Editing a nanobody against a DksA/TraR zinc finger protein

The target is the zinc finger DksA/TraR C4-type domain-containing protein of Streptomyces pristinaespiralis: MSLDAARSDSLPERLTAHEVGQRLQHERNSRLTQLEAIEQEGNDAPRELMIAQKTSIRRVLAEIDAAFVRLEAGGYGLCEECRRPIPVERLEILPYARCCVGCQRRTS

The starting nanobody, numbered sequentially along its chain: EVQLVESGGGLVQTGDSLRLSCAASGSTSGITFMAWFRQAPGKQRELVARVDFDGTTHYADFAKVRFTISRDTAKQTVYLQMSSLRPEDTAVYYCAVGAVGRAYWGQGTQVTVSS

This is the structural model for those sequences.
Amino acid sequence: MSLDAARSDSLPERLTAHEVGQRLQHERNSRLTQLEAIEQEGNDAPRELMIAQKTSIRRVLAEIDAAFVRLEAGGYGLCEECRRPIPVERLEILPYARCCVGCQRRTS
Amino acid sequence: EVQLVESGGGLVQTGDSLRLSCAASGSTSGITFMAWFRQAPGKQRELVARVDFDGTTHYADFAKVRFTISRDTAKQTVYLQMSSLRPEDTAVYYCAVGAVGRAYWGQGTQVTVSS
Repeated sequence: MSLDAARSDSLPERLTAHEVGQRLQHERNSRLTQLEAIEQEGNDAPRELMIAQKTSIRRVLAEIDAAFVRLEAGGYGLCEECRRPIPVERLEILPYARCCVGCQRRTS
Repeated sequence: EVQLVESGGGLVQTGDSLRLSCAASGSTSGITFMAWFRQAPGKQRELVARVDFDGTTHYADFAKVRFTISRDTAKQTVYLQMSSLRPEDTAVYYCAVGAVGRAYWGQGTQVTVSS
């Protein structure tokens, strides 16, 4: 099964599937480390603040996992909503971006 | 390891409705989202809709008005309610689950919409 040639057609010319995968893994590991640090605080922080922090990080983890799915299935680099290309500058800053700027402003 | 069992596909007419189901079992505690993708002949697999662990939903533009994704968290089952079906919706529909940096896919269920 050809894995990188058939699915890399949607990738911006400056990015490879391997590079994107490495960056996504780095982002994921960083968020897991953040969750571990919050767990180490234990009972010192207010419960409501801790829940909000964990939920925020889990939302980012979901976006990162969704980006892995796009890389595997094809369509990484295309807006999930309108299928237009996401600017490469946006992906270089935020490798798990799912939408172009226009669609992001329409959704919360 | 996650196992996915899809159902609900079939042959329908333009204007009909159809409901797809996908049940996840196995090691489901790490699931971050459940989703439906579709793949028409000769096209890339594309997102239809996704529902995240916190209930937040995301839709492709073509699906926003006519399709609804929902989740039964107790059963770890995701549904796709499709309304006002058109011939261009003809595709294999795949259930997908994101868990622990991995993607799990169902076998796919064929939806065929005749004119």

Every structure and binding effect described here is computed, not measured.

Is the Arg50→Asn + Phe53→Trp variant a stronger binder? No, it is predicted to be far weaker, and it has no reliable placement on the target. Both positions lie in the binder's CDR2 loop. Arg50 forms salt bridges with the target's Glu63 and Glu80, while Phe53 rests against target Arg58 and Arg59. Short, neutral asparagine cannot replace those bridges, and tryptophan needs more room, so either edit could be responsible. The starting nanobody remains the working design.

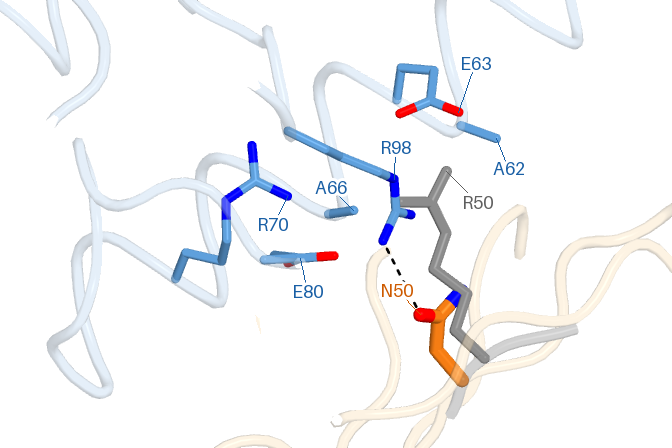
Arg50→Asn near target Glu63 and Glu80, with the old side chain in gray, the new one in orange and target residues in blue. Each close-up shows one of several predicted models, with close polar atoms joined by dashes; a bond that most other predictions lack is treated as absent in the text.

Could Thr32→Ser + Tyr59→Ser + Val100→Gly weaken the interaction with the target? Unlikely; it is predicted to strengthen it. In CDR1, Ser32 keeps threonine's hydroxyl group, its hydrogen bond to target Asp65 and its packing on Ala62 and Asp65. Before and after, binder position 59 in CDR2 only brushes target Glu81, and position 100 in CDR3 only brushes Arg28 and Asp65. All three side chains shrink, but these unchanged contacts do not explain the gain. The three edits enter the working design.

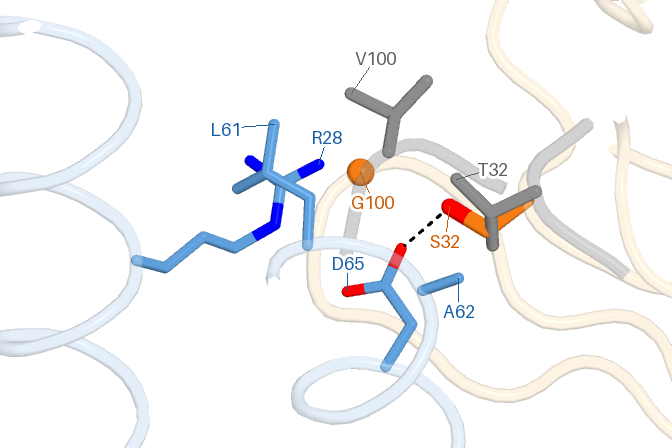
Thr32→Ser and Val100→Gly beside target Arg28, Ala62 and Asp65.

Is binding preserved, improved, or reduced following His58→Leu + Ala103→Trp? Greatly reduced, in the prediction, with no dependable bound structure. The binder's His58, in CDR2, lies at the fringe of target Glu63, Glu80 and Arg98, a charged patch with little to offer leucine. Ala103, in CDR3, packs on target Val69, where a double ring may not fit. Both edits are dropped.

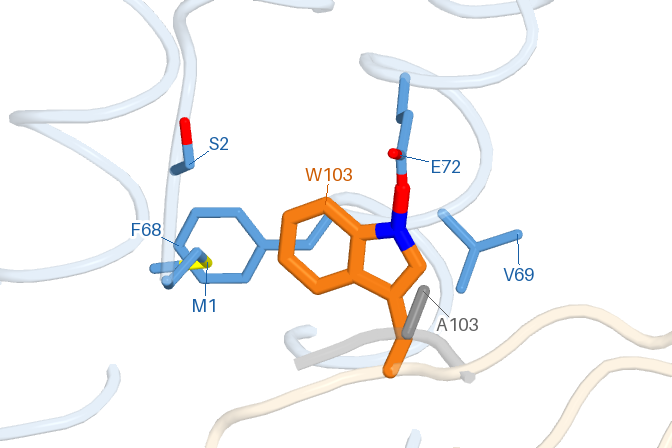
Ala103→Trp near target Phe68, Val69 and Glu72.

What happens to affinity when Ser32→Thr + Phe33→Ala is introduced? Predicted affinity falls sharply, and the binder's position becomes uncertain. Phe33, in CDR1, covers Asp65, Ala66 and Val69 on a target helix, and alanine's single methyl group would leave much of that surface bare. Since Thr32 fits in the starting design, Ala33 is the likelier cause, although it is not tested alone. The working design stands.

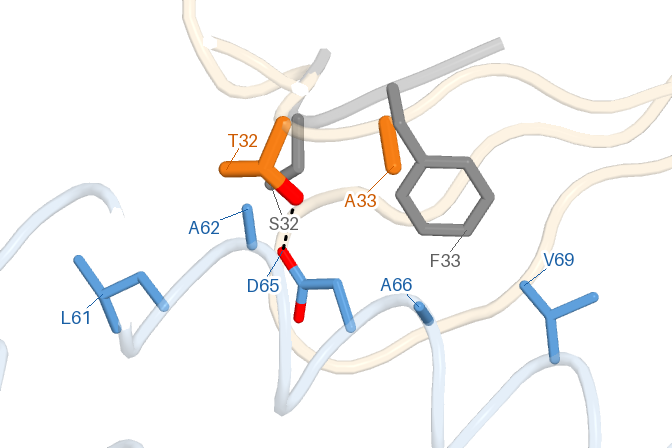
Ser32→Thr and Phe33→Ala facing target Ala62, Asp65, Ala66 and Val69.

Imagine a binder that differs from the working design only by Phe33→Leu + Arg102→Lys. How would its affinity compare? It is predicted to be higher. Leu33 still packs on target Asp65 and Ala66, though it no longer reaches Val69. Position 102, in CDR3, makes no lasting contact with either side chain. A medium-sized hydrophobic residue may sit more comfortably against the helix than a ring does, but the contacts alone do not account for the gain. Both edits are carried forward.

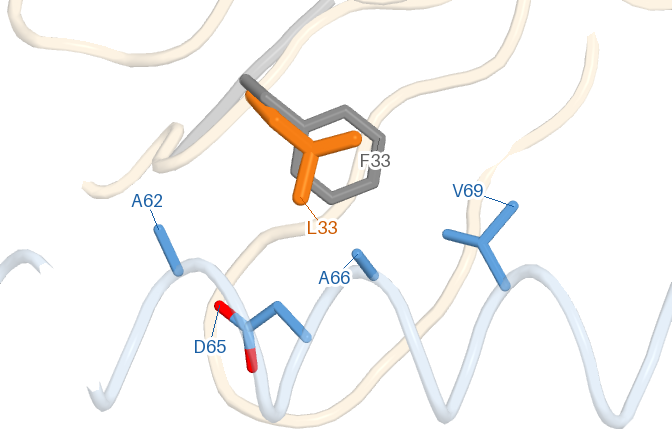
Phe33→Leu beside target Asp65, Ala66 and Val69.

Is the Gly100→Lys + Ala103→Asn variant a stronger binder? No, it is expected to be much weaker, and no convincing complex emerges. In the current working design, Gly100 hydrogen-bonds to target Asp65 through its backbone, and Ala103 packs on Val69 and Glu72. Lysine would bring a positive charge near target Arg28, and asparagine a polar group against Val69. Either may disturb the close approach of CDR3, and neither is kept.

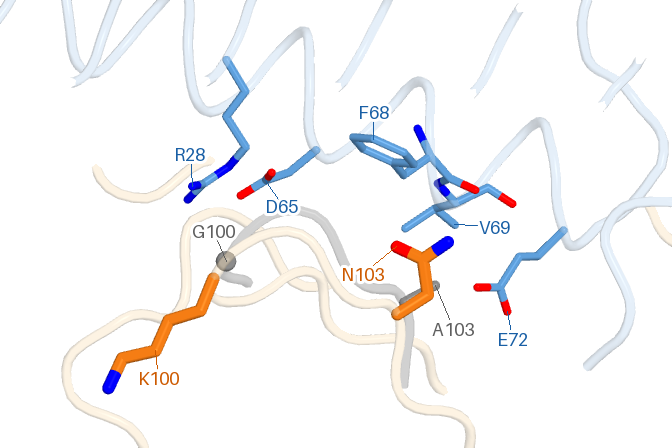
Gly100→Lys and Ala103→Asn, laid onto the earlier design's pose, near target Arg28, Asp65, Val69 and Glu72.

Could Asp54→Thr + Gly100→Ala weaken the interaction? Yes, the prediction is that it does. The binder's Asp54, in CDR2, forms a salt bridge with target Arg59, which neutral Thr54 only grazes. Ala100 keeps the backbone hydrogen bond to Asp65. Elsewhere, binder Arg50 loses its bridge to Glu63, and binder His58 shifts from target Arg98 toward Glu80 and Glu81. The lost charge pairs are a plausible cause, and the variant is set aside.

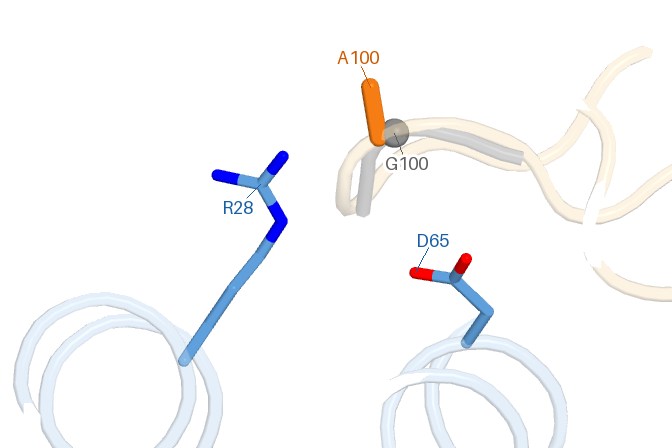
Gly100→Ala next to target Arg28 and Asp65.

Is binding preserved, improved, or reduced following Ser32→Glu + Asp52→Glu + Asp54→Glu? Modelled binding is sharply reduced, leaving no trustworthy pose. Glu32 would put a negative charge where serine hydrogen-bonds to target Asp65. The binder's Asp52, in CDR2, already sits near the like-charged target Glu63, and a longer acid could worsen the repulsion. Glu54 keeps the charge that pairs with Arg59 but changes its reach. None of these edits is retained.

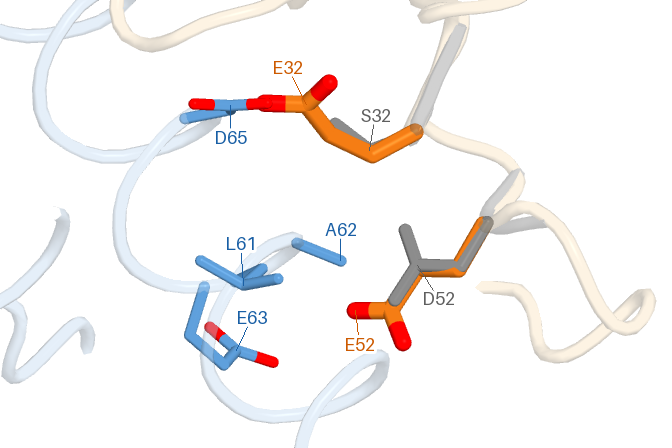
Ser32→Glu and Asp52→Glu, laid onto the earlier design's pose, beside target Ala62, Glu63 and Asp65.

What happens to affinity when Ser32→Phe + Ala103→His is introduced? Computed affinity drops steeply, and the binder cannot be placed with confidence. Phenylalanine lacks the hydroxyl that Ser32 offers target Asp65, and histidine puts a ring where Ala103 meets Val69 and Glu72. Both small residues lie against the same helix, so crowding is a reasonable inference. The working design is unchanged.

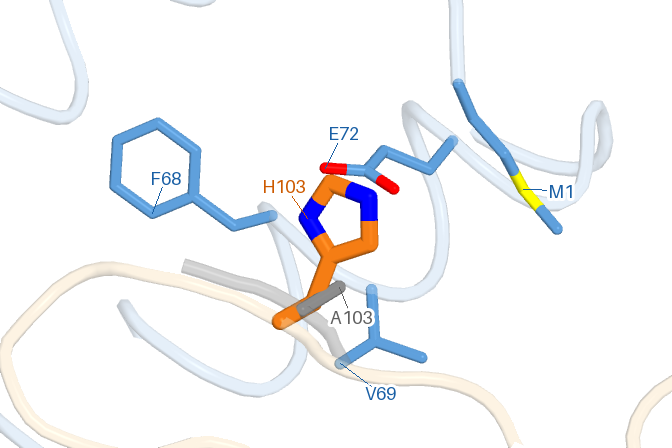
Ala103→His, laid onto the earlier design's pose, near target Phe68, Val69 and Glu72.

Imagine a version that differs only by Ser59→Thr + Gly98→Asn. How would its affinity compare? It is predicted to be far lower, with no well-defined binding position. Binder Ser59 just skims target Glu81, and Gly98, in CDR3, skims Asp65 and Val69. Such light contacts do not explain so large a loss. Glycine permits backbone shapes that other residues disfavor, so the loop's conformation may be involved. Both edits are discarded.

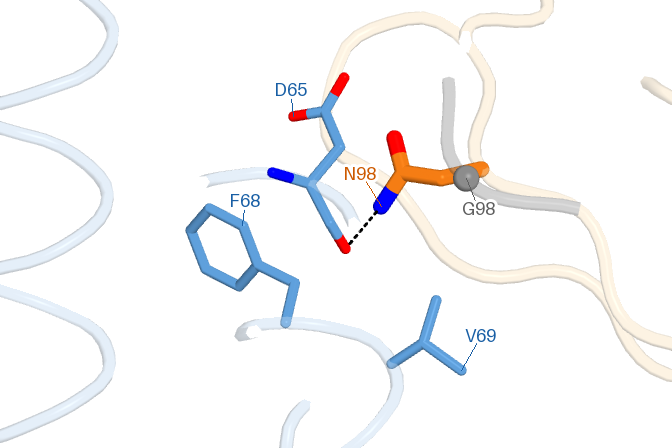
Gly98→Asn beside target Asp65, Phe68 and Val69.

Is the Asp52→Tyr + Gly98→Glu variant a stronger binder? No, it is predicted to bind about as well, but in a different pose. Binder position 52 leaves its unfavorable neighbor, target Glu63, and as tyrosine it hydrogen-bonds to Arg23 and Glu27 and packs on His26 and Glu27. Binder Glu98 forms a salt bridge with target Arg31, packs on Ile93 and Leu94, and hydrogen-bonds to Tyr96. These are new partners, so the tie does not show that the original site accepts either edit. The working design stays.

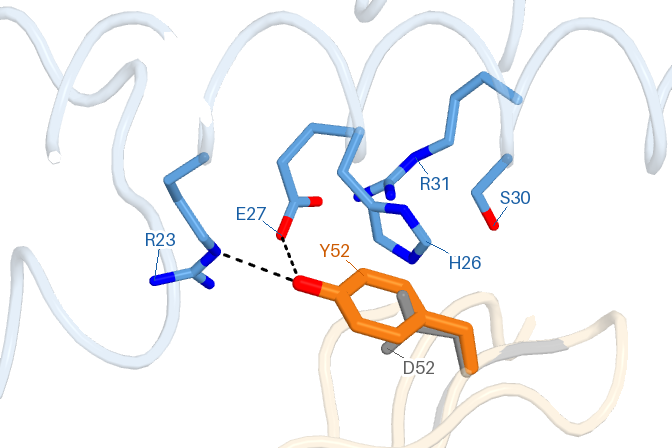
Asp52→Tyr, with the old binder laid onto the new pose, near target Arg23, His26 and Glu27.

Could Ser32→Tyr + Gly98→Met weaken the interaction? Yes, it likely weakens it severely, and the modelled complex becomes unreliable. Tyrosine has a hydroxyl, but carries it much farther from the backbone than Ser32 does, probably too far for the same bond to target Asp65. Methionine adds bulk where Gly98 passes Asp65 and Val69. Neither edit goes forward.

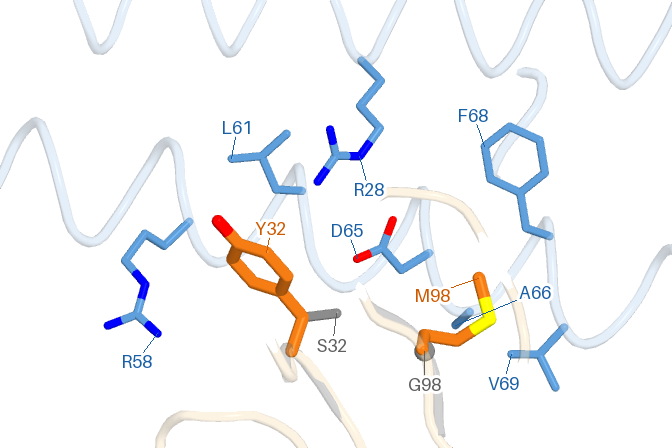
Ser32→Tyr and Gly98→Met, laid onto the earlier design's pose, around target Leu61, Asp65 and Val69.

Is binding preserved, improved, or reduced following Arg50→Thr + Asp54→Glu + Gly101→Trp? Heavily reduced, by prediction, and no credible pose remains. Threonine cannot make Arg50's salt bridge to target Glu63, and Glu54 lengthens the partner of target Arg59. Gly101, in CDR3, hydrogen-bonds to Asp65 through its backbone, an arrangement that tryptophan could disrupt. With three contacts altered at once, the loss cannot be assigned to one, and all three edits are dropped.

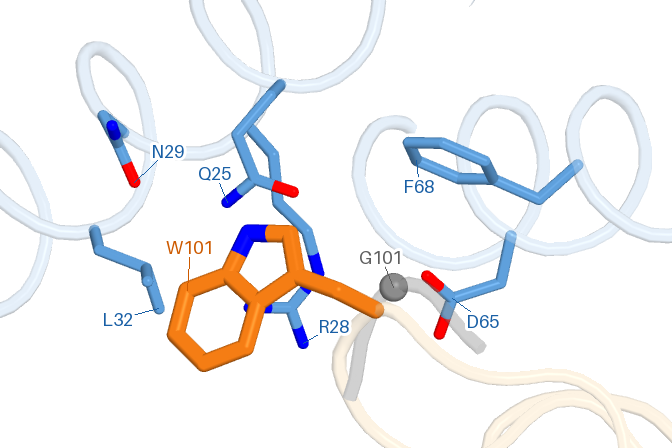
Gly101→Trp, laid onto the earlier design's pose, among target Gln25, Arg28, Asp65 and Phe68.

What happens to affinity when Val97→Ile + Gly100→Trp is introduced? Predicted affinity falls. At the base of CDR3, Ile97 touches target Val69 as lightly as valine does. Trp100 loses glycine's backbone hydrogen bond to Asp65 and makes only glancing contact with that residue and Arg28. The large ring seems to give up a specific bond without gaining useful packing, so the working design is kept.

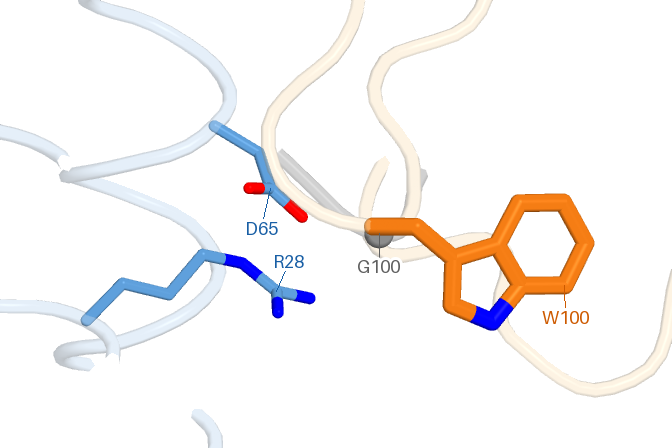
Gly100→Trp beside target Arg28 and Asp65.

Imagine a version that differs only by Gly98→Ser + Gly101→Lys. How would its affinity compare? It is expected to be much lower, with the binding position left in doubt. Both binder glycines lie by target Asp65, Gly98 loosely and Gly101 through a backbone hydrogen bond. Lysine might seem a good partner for that acid, but adding side chains here may cost the loop the shape that brings its backbone close. The variant is not adopted.

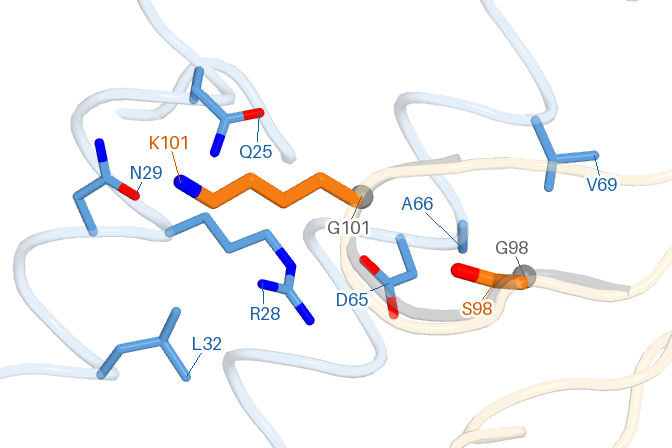
Gly98→Ser and Gly101→Lys, laid onto the earlier design's pose, near target Arg28, Asp65 and Val69.

Is the Gly98→Lys + Gly101→Gln variant a stronger binder? No, it is predicted to be weaker. Binder Lys98 gains a salt bridge with target Asp65 and packs on Asp65, Phe68 and Val69, but comes close to the positive Arg28. Gln101 hydrogen-bonds to target Gln25 in place of the backbone bond to Asp65. Other contacts shift too, with binder Ser32 no longer packing on Ala62, nor Ala103 on Val69. The new contacts apparently fail to repay these costs, and both glycines stay.

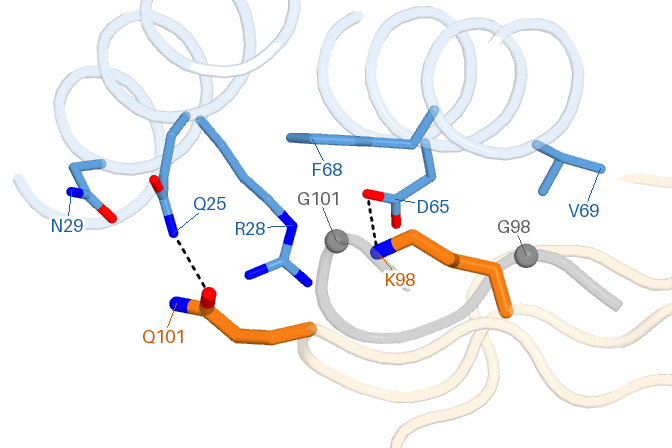
Gly98→Lys and Gly101→Gln near target Gln25, Arg28, Asp65, Phe68 and Val69.

Could Val97→Leu + Ala103→Gly weaken the interaction? Unlikely; the prediction is stronger binding. Leu97, like valine, only brushes target Val69. Gly103 trades alanine's packing on Val69 and Glu72 for a backbone hydrogen bond to Glu72, and the binder's framework Glu46 gains packing and a salt bridge with target Arg83. Removing the methyl group may let the loop settle against the helix, which would fit the losses seen with larger residues at 103, though leucine could also contribute. Both edits join the working design.

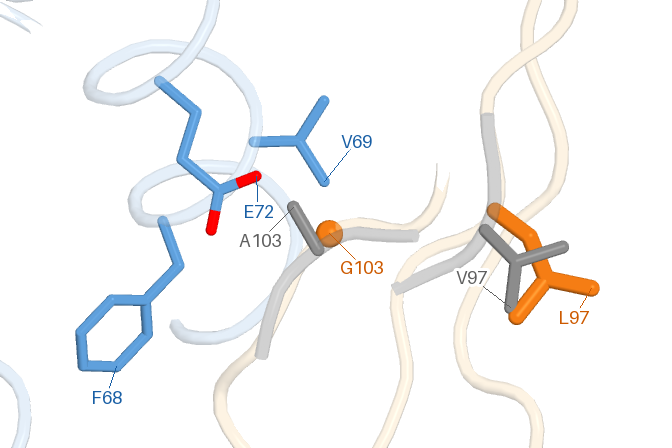
Val97→Leu and Ala103→Gly beside target Phe68, Val69 and Glu72.

Is binding preserved, improved, or reduced following Ser32→Arg + Leu33→Val + Ser59→Asn? Predicted binding is greatly reduced. Binder Arg32 forms a salt bridge with target Asp65 and extends its packing to Leu61, but lies near the like-charged Arg28. Val33 packs on Ala62 and Ala66 and lets go of Asp65, while Asn59 has no lasting contact. In the framework, Arg45 gains a hold on target Ala73, but Gln44 loses its hydrogen bond to Arg83, Glu46 its packing there, and Asp61 its backbone bond to Glu81. A local salt bridge seems poor compensation for this wider shift, and the edits are dropped.

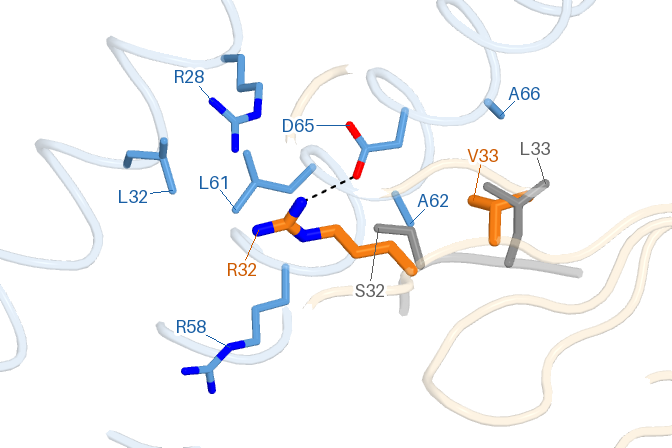
Ser32→Arg and Leu33→Val facing target Arg28, Leu61, Ala62, Asp65 and Ala66.

What happens to affinity when Asp52→Ser + Leu97→Gly + Gly101→Ala is introduced? Computed affinity falls a long way, with no firm placement on the target. Ser52 removes a repulsion with target Glu63, which might be expected to help. However, Gly97 strips a hydrophobic side chain from the base of CDR3, near target Val69, and Ala101 adds a methyl where the backbone bonds to Asp65. Either could reshape the loop, and none of the three is kept.

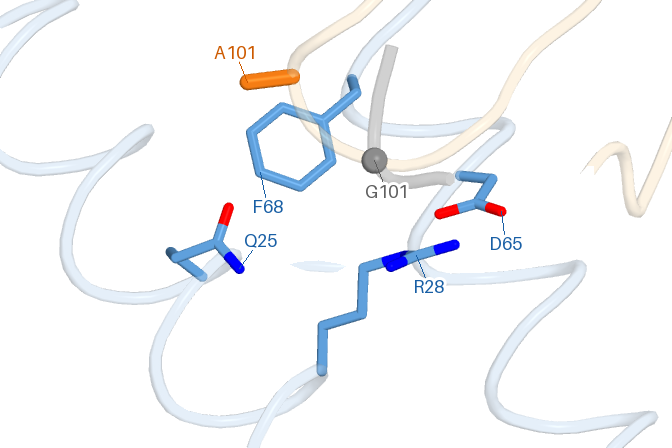
Gly101→Ala near target Gln25, Arg28, Asp65 and Phe68.

The best design overall carries Thr32→Ser + Phe33→Leu + Tyr59→Ser + Val97→Leu + Val100→Gly + Arg102→Lys + Ala103→Gly. It is predicted to bind far better than the starting nanobody, with a confidently modelled interface.

Its sequence is: EVQLVESGGGLVQTGDSLRLSCAASGSTSGISLMAWFRQAPGKQRELVARVDFDGTTHSADFAKVRFTISRDTAKQTVYLQMSSLRPEDTAVYYCALGAGGKGYWGQGTQVTVSS

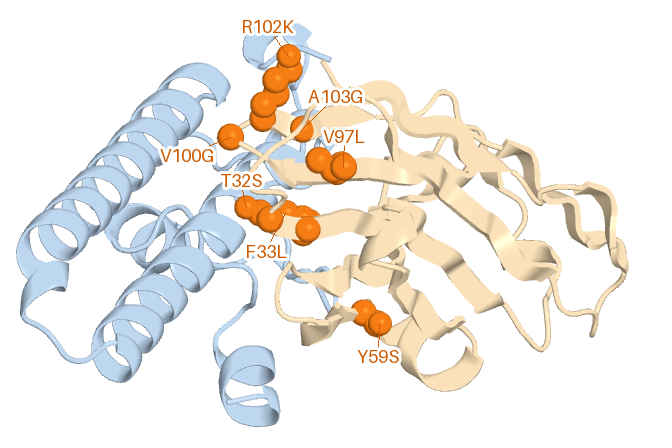
The final complex, with the target in pale blue, the binder in pale orange and the side chains that differ from the start as orange spheres.

Along the target helix from Ala62 to Ala73, the predictions favor a binder that fits closely with modest side chains. They favor a small hydroxyl at binder position 32 to bond with Asp65, and a medium hydrophobic residue at 33 to cover Asp65 and Ala66. In CDR3 they favor glycine at 100, 101 and 103, where the backbone bonds to Asp65 and Glu72, along with glycine at 98 and an aliphatic residue at 97. Framework Phe37 and Trp105, never edited, supply aromatic packing on target Val69 and Ala73.

Around that core, the favored design matches charges. Binder Arg50 pairs with target Glu63 and Glu80, and Asp54 with Arg59, while Phe53 packs beside them and His58 hydrogen-bonds to target Arg98. The unedited framework residues Glu46, Asp61 and Lys64 pair with target Arg83, Arg106 and Glu81, respectively.

The predictions argue against bulky or charged residues at binder position 32, shrinking 33 to alanine or valine, adding side chains to the CDR3 glycines, and neutralizing 50 or 54. Because every step combines edits, these preferences are inferred from patterns across variants and are not established for any single residue.